# Designing a minibinder for zinc finger SWIM domain-containing protein 7

The target is zinc finger SWIM domain-containing protein 7 from Amphipoda.

Target sequence: MQWMQAGTELIREAGSQYLSSGELSHDVLCCLNAVFGKSLMPALQLIDEKKVTRVTSPSGRWVFRVSGSSGVPYICLPGSAYCQCPAYKYTVVLKREAIMCKHVLAARLASEMNEVEVKEVSDLDLVDIIAGMD

Starting binder: MALKKFLESEKFYGKAAELFKKLFEFAENKEELYKLYEEFVKESKDDKEARIIELFFRILLKIIEREEKQ

Structure prediction before any mutation:
């Protein structure tokens, strides 16, 4: 059994409870902290500050755009742990000290909570955003 | 909102992490998960601890059930 699977299911459960009750319970927050550790507090702050945007196009495709305290936006891909930020490369991939960075955690959790900002762009703009990730 | 509530919950984080690790480490199948769940709930100090154990139990059960369908 893998920590990423546990994290993914916990995020889904947290979102379900939030949509039902209007808040993240103390119990859910404790469980999130047990799985995500140091990433959780910054991720919650990003959600509270409305820093998570779903950038979508008419094709129905989208990415997440997450802006940290520095104002630098990072692109996160739906359905994966990928993020443009340095923590993805070093902490998640190379060192394997976290299952996802704060940006991905914020994006996934905000998405399940229906607490994302939405921005529509053209299909060409979305392609440009994705191409720039390399 | 969420960050404020998280900070107010800080005092229970170490215990929740310990409980999750024990359930996660030992729960290789449904039968073991149910046994561990029953024992941990029986030994829990209060309703809050029991509810945390139940939440982790439900998460782990979902994972096991999905793996059995593969």
């Amino acid at each position: 059994m893998q920590w990423m699977q546990a994290g993914t299911e916990l995020i889904r459960e947290a979102g379900s409870q939030y949509l039902s009750s209007g808040e993240l319970s103390h119990d859910v927050l404790c469980c999130l902290n047990a799985v995500f550790g140091k990433s959780l507090m910054p991720a919650l702050q990003l959600i509270d500050e409305k820093k998570v945007t779903r950038v979508t196009s008419p094709s129905g495709r989208w990415v997440f755009r997450v802006s940290g305290s520095s104002g630098v936006p990072y692109i996160c891909l739906p359905g994966s742990a990928y993020c443009q930020c340095p923590a993805y490369k070093y902490t998640v991939v190379l060192k394997r000290e976290a299952i996802m960075c704060k940006h991905v955690l914020a994006a996934r959790l905000a998405s399940e909570m229906n607490e994302v900002e939405v921005k529509e762009v053209s299909d060409l703009d979305l392609v440009d955003i994705i191409a720039g990730m390399d | 909102m969420a960050l404020k509530k998280f900070l107010e919950s800080e005092k229970f984080y170490g215990k929740a992490a310990e409980l999750f690790k024990k359930l996660f480490e030992f729960a290789e199948n449904k039968e073991e998960l149910y046994k561990l769940y029953e024992e941990f709930v029986k030994e829990s100090k209060d309703d809050k601890e029991a509810r945390i154990i139940e939440l982790f139990f439900r998460i782990l059960l979902k994972i096991i059930e999905r793996e059995e369908k593969q």

Every structure and binding outcome here is a computational prediction, not a measurement.

## 1. Y13L

Problem: Binder Y13 rests against target C30 and N33. What does Y13L do?

Solution: It is predicted to be tolerated, and the starting design stays. Leucine touches the same residues, so the aromatic ring seems dispensable.

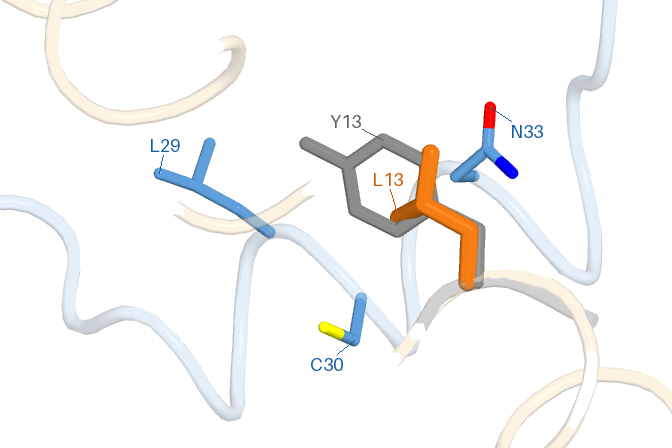
Y13L beside target L29, C30 and N33, with the old side chain gray, the new one orange and target residues blue. Each close-up shows one of several predicted models, with close polar atoms joined by dashes; a bond that most other predictions lack is treated as absent in the text.

## 2. Y13L, R58L, L60F, I63L

Problem: Binder R58 forms a salt bridge with target E13, L60 touches target M1, and I63 meets target M1, Q5, A6 and E9. What if R58L, L60F and I63L accompany Y13L?

Solution: Computed binding goes down, and the mutations are dropped. No reliable binding arrangement emerges, leaving the cause uncertain.

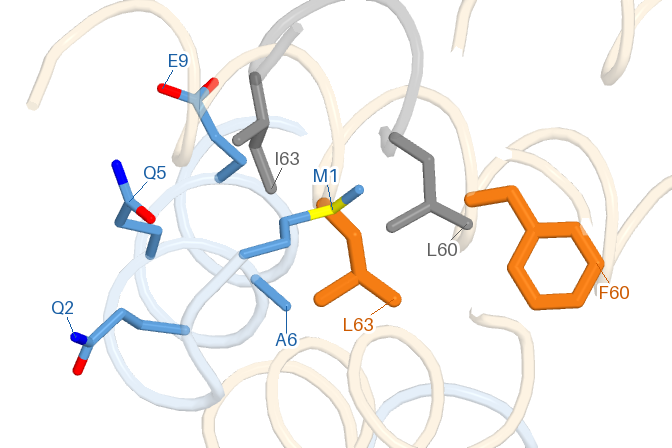
I63L and L60F overlaid on the earlier pose, near target M1, Q5, A6 and E9.

## 3. K5D, R51M, I63V, R66V

Problem: Binder K5, R51 and R66 form salt bridges with target E23, D27 and E9, respectively, while I63 covers the target's N-terminal end. How do K5D, R51M, I63V and R66V fare?

Solution: The design underperforms in silico and is discarded. Its placement is uncertain, but removing positive partners for acidic target residues plausibly hurts.

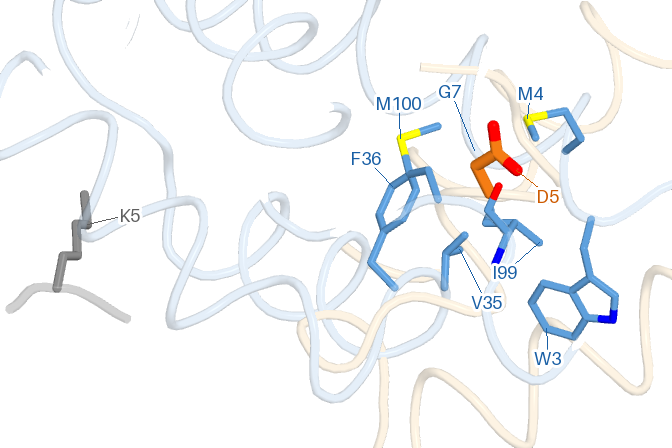
K5D overlaid on the earlier pose, with target W3, M4, V35 and F36 among the residues drawn.

## 4. L3D, A17T, F20M, K21L

Problem: Binder L3 contacts target M41, Q45 and D48. In binder helix 2, A17 touches target A34, F20 meets target W3 and V35, and K21 grazes that same W3. What follows from L3D, A17T, F20M and K21L?

Solution: A predicted gain makes this the best design so far. The binder shifts: D3 hydrogen-bonds to target H26, T17 keeps target A34, M20 meets target C31 and A34, and L21 lies against target W3. Better hydrophobic packing may help, but no single mutation can be credited.

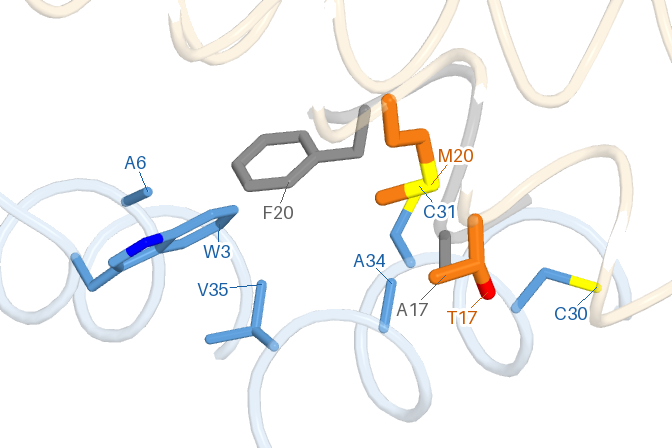
F20M and A17T near target W3, C31, A34 and V35.

## 5. D3I

Problem: Binder D3 hydrogen-bonds to target H26. What happens with D3I?

Solution: Computed binding goes up, and I3 is kept. It packs against target M41 and Q45, the backbones of binder A2 and I3 bond to target D48, and binder K5 regains target E23. A nonpolar side chain probably reseats helix 1 on this patch.

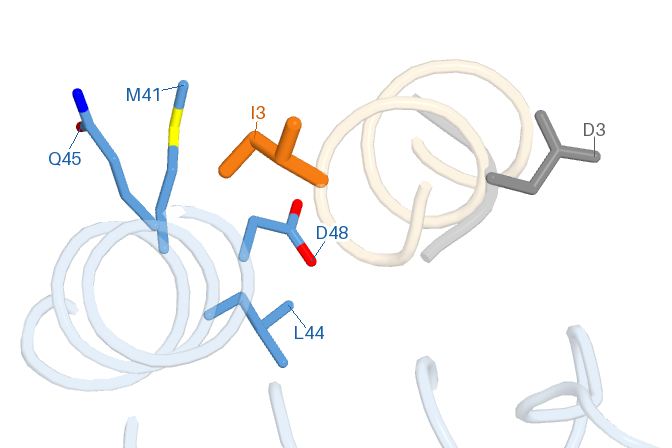
D3I near target M41, L44, Q45 and D48, with the old binder overlaid on the new pose.

## 6. L55V

Problem: Binder L55 sits among target E13, D27, V28 and C31. How does L55V compare?

Solution: The predicted loss is large, so leucine stays. Valine retains only target C31, apparently being too short to fill the site.

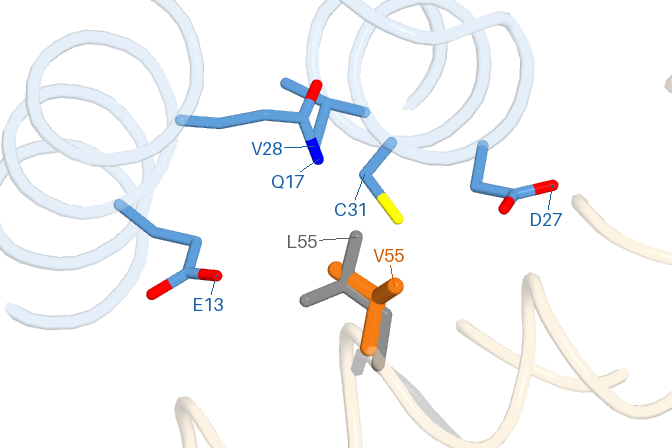
L55V with target E13, D27, V28 and C31.

## 7. F6L, S9K, K48M, R51K

Problem: Binder F6 touches target N33, L40, M41 and L44, and S9 hydrogen-bonds to target H26. Binder K48 grazes target D27, which pairs with binder R51. What do F6L, S9K, K48M and R51K do together?

Solution: Computed binding holds roughly level, and the set is not kept. L6 moves to target L29, K9 has no stable partner, and K51 touches target D27 without a salt bridge. M48 packs against target H26 and D27, so gains and losses may cancel.

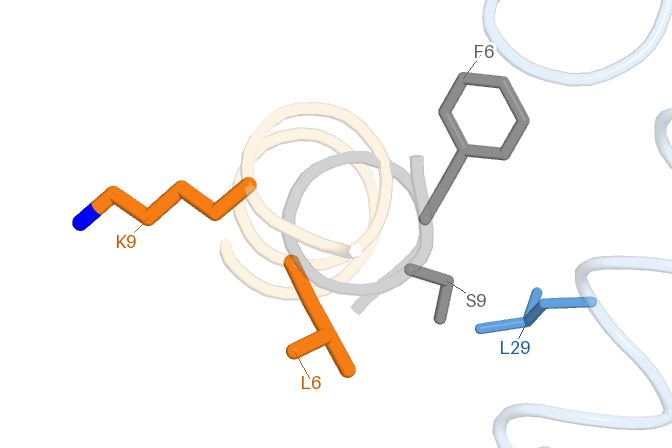
F6L and S9K with target L29, the old binder overlaid on the new pose.

## 8. K62R

Problem: Binder K62 forms a salt bridge with target E9. Does K62R matter?

Solution: By the model, binding is about as likely, so lysine stays. Arginine bridges target E9 and E13, but the added pairing brings no evident benefit.

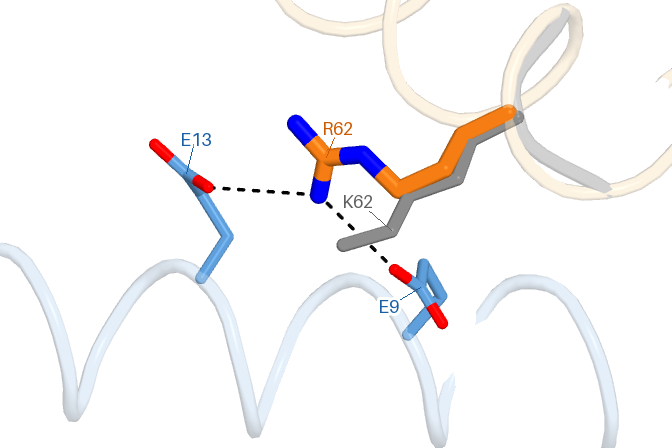
K62R with target E9 and E13.

## 9. I3M

Problem: Binder I3 lies against target M41 and Q45, its backbone bonded to target D48. What about I3M?

Solution: The mutation is predicted to be tolerated but is not adopted. Methionine keeps these contacts, suggesting that either nonpolar shape fits.

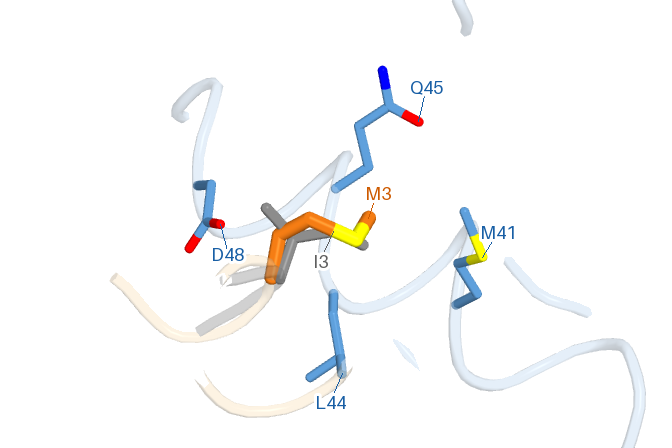
I3M beside target M41, L44, Q45 and D48.

## 10. K48M

Problem: Binder K48 only brushes target D27. What does K48M do alone?

Solution: It outperforms the best design so far in silico and is carried forward. Methionine settles against target H26 and D27, probably offering steadier packing than lysine. This suggests that the other mutations in design 7 together offset its benefit.

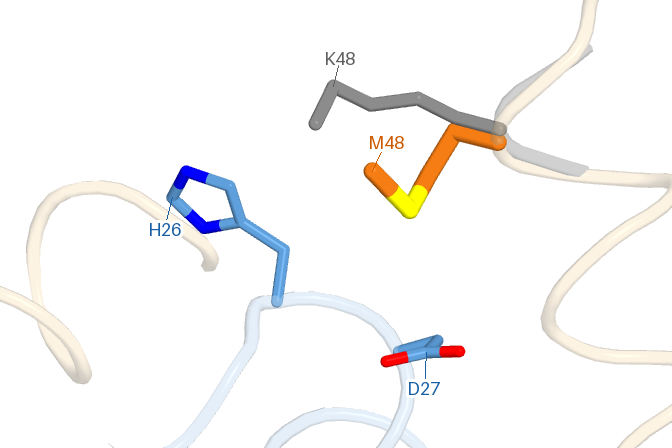
K48M beside target H26 and D27.

## 11. I63V

Problem: Binder I63 touches target M1, Q5, A6 and E9. How does I63V fare alone?

Solution: Computed binding hardly moves, and isoleucine stays. Valine no longer reaches target A6, but binder I59 now does, perhaps compensating.

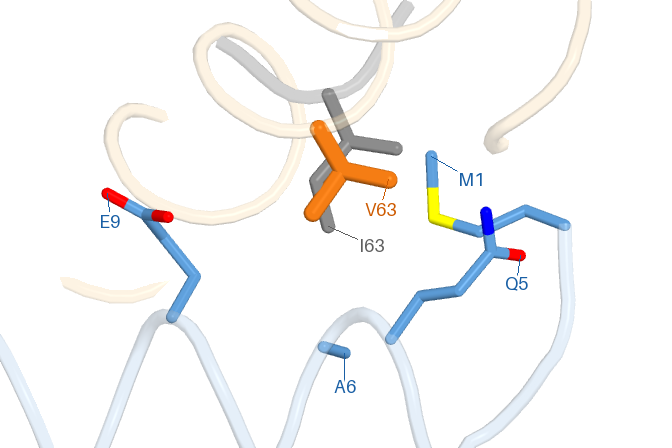
I63V with target M1, Q5, A6 and E9.

## 12. A2M, Y13L, I59V, I63V

Problem: Binder A2 contacts target L44 and D48, Y13 meets target C30 and N33, I59 meets target E9 and L10, and I63 covers the target's N-terminal end. What comes of A2M, Y13L, I59V and I63V?

Solution: The combination is predicted to be advantageous and becomes the best design so far. M2 extends to target L24, I47 and M113. L13 keeps target C30, while V59 gains the target A6 contact that V63 gives up. Since Y13L and I63V are neutral alone, methionine's hydrophobic reach is a plausible cause, though it is not isolated.

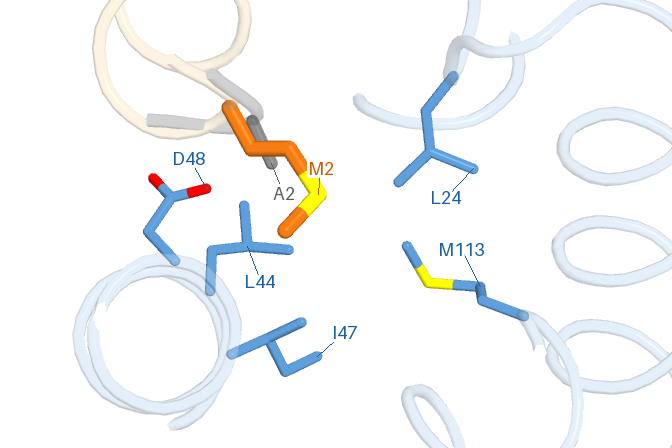
A2M among target L24, L44, I47, D48 and M113.

## 13. K62R

Problem: Binder K62 now touches target E9 and pairs with target E13. What does K62R do here?

Solution: There is no clear predicted change, and lysine remains. Arginine makes the same contacts, so either positive residue seems adequate.

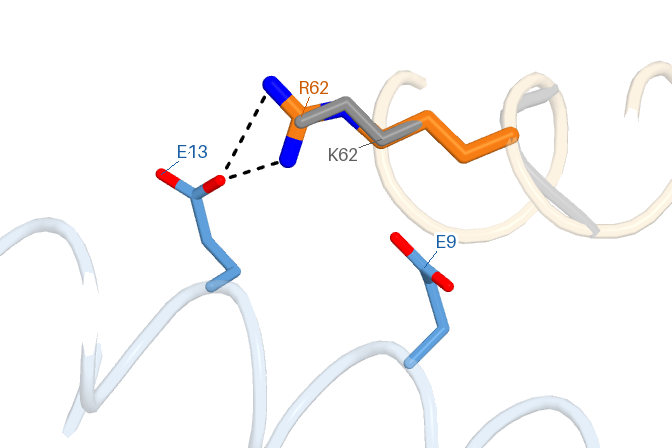
K62R beside target E9 and E13.

## 14. L21E

Problem: Binder L21 leans on target W3. What is the effect of L21E?

Solution: The design performs about equally in silico and is not kept. Glutamate scarcely reaches target W3, suggesting that this contact matters little, although a new hydrogen bond from binder E8 to target H26 could compensate.

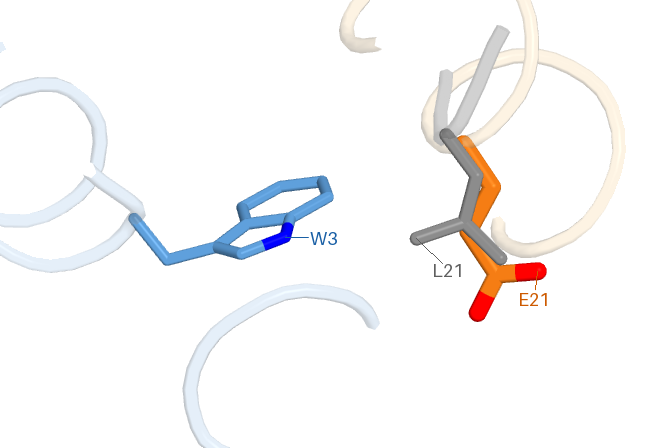
L21E near target W3.

## 15. I3F, E28L, R58S, V63Y

Problem: Binder I3 packs against target M41, L44 and Q45, and loop residue E28 bonds to target M1's backbone. Binder R58 pairs with target E13, and V63 touches target M1, Q5 and E9. How do I3F, E28L, R58S and V63Y fare?

Solution: Computed binding drops sharply, and the set is rejected. L28 and S58 lack steady partners, F3 loses target L44, and Y63 loses target E9. The missing polar interactions may contribute.

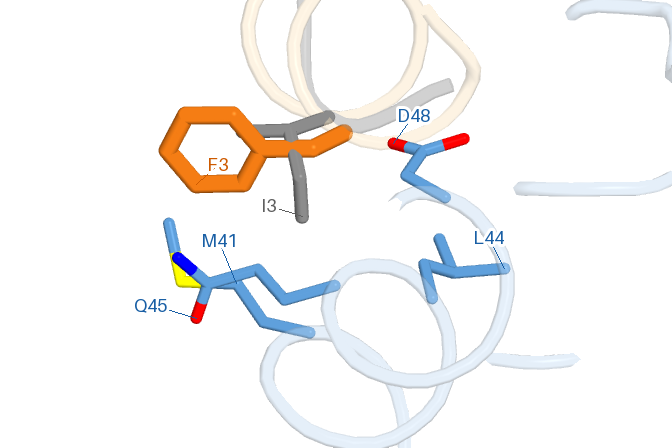
I3F with target M41, L44, Q45 and D48.

## 16. I3L, F56V, R58T, I64V

Problem: Binder F56 touches target W3 and A6, and I64 touches target M1, with binder I3 and R58 placed as before. What about I3L, F56V, R58T and I64V?

Solution: The design is far less likely to bind, by the model, and is dropped. L3 loses target L44, V56 only grazes target C31, and T58 disengages, while V64 keeps target M1. Lost aromatic packing and the missing salt bridge are both plausible causes.

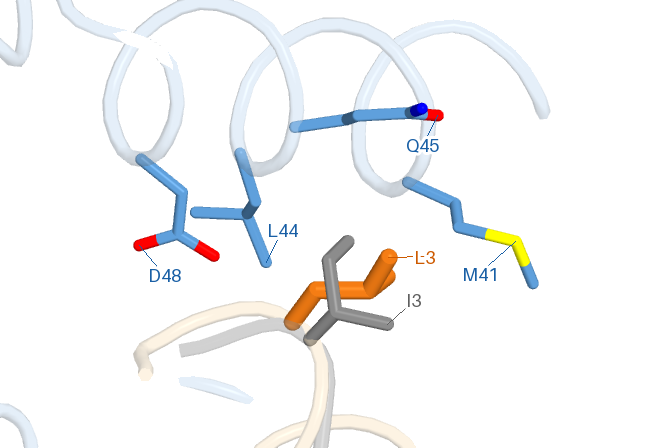
I3L with target M41, L44, Q45 and D48.

## 17. I3V, L7I, F56K, L60I

Problem: Binder I3 and F56 sit as before, L7 grazes target M41, and L60 touches target M1. What results from I3V, L7I, F56K and L60I?

Solution: The set is predicted to be severely damaging and is discarded. V3 keeps isoleucine's contacts and I7 meets target M41, but K56 and I60 hardly reach the target, and binder M20 loses target C31 and A34. Placing a charge in this nonpolar region at position 56 is a likely contributor.

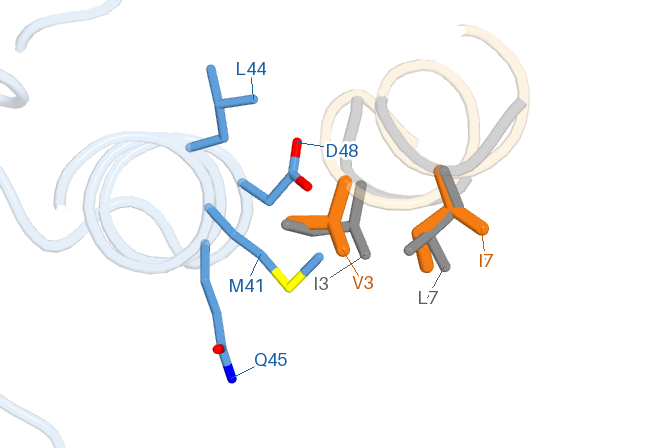
I3V and L7I near target M41, L44, Q45 and D48.

## What this target wants from a binder

Design 12 is the best overall, far outperforming the start in silico with a confidently predicted interface. It carries A2M, L3I, Y13L, A17T, F20M, K21L, K48M, I59V and I63V.

Final binder: MMIKKFLESEKFLGKATELMLKLFEFAENKEELYKLYEEFVKESKDDMEARIIELFFRVLLKVIEREEKQ

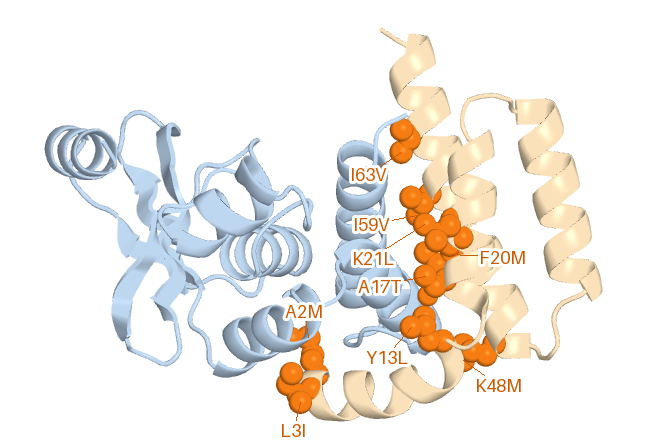
The final complex, with the target pale blue, the binder pale orange and side chains that differ from the start as orange spheres.

The predictions favor nonpolar side chains along the interface. The clearest evidence supports isoleucine or methionine at binder position 3 against target M41 and Q45, methionine at 48 against target H26 and D27, and leucine at 55 beside target V28 and C31. Binder M2, M20 and aromatic F56 also appear useful, though only combined mutations test them.

Around this packing, the predictions favor keeping binder K5, R51, R58 and R66 opposite target E23, D27, E13 and E9, again judging from combinations. Binder positions 13, 21, 62 and 63 tolerate the single mutations tried.

They argue against aspartate at binder position 3, shortening binder L55 to valine, and combinations that remove the ring of binder F56 or strip positive charge from beside the target's acidic residues.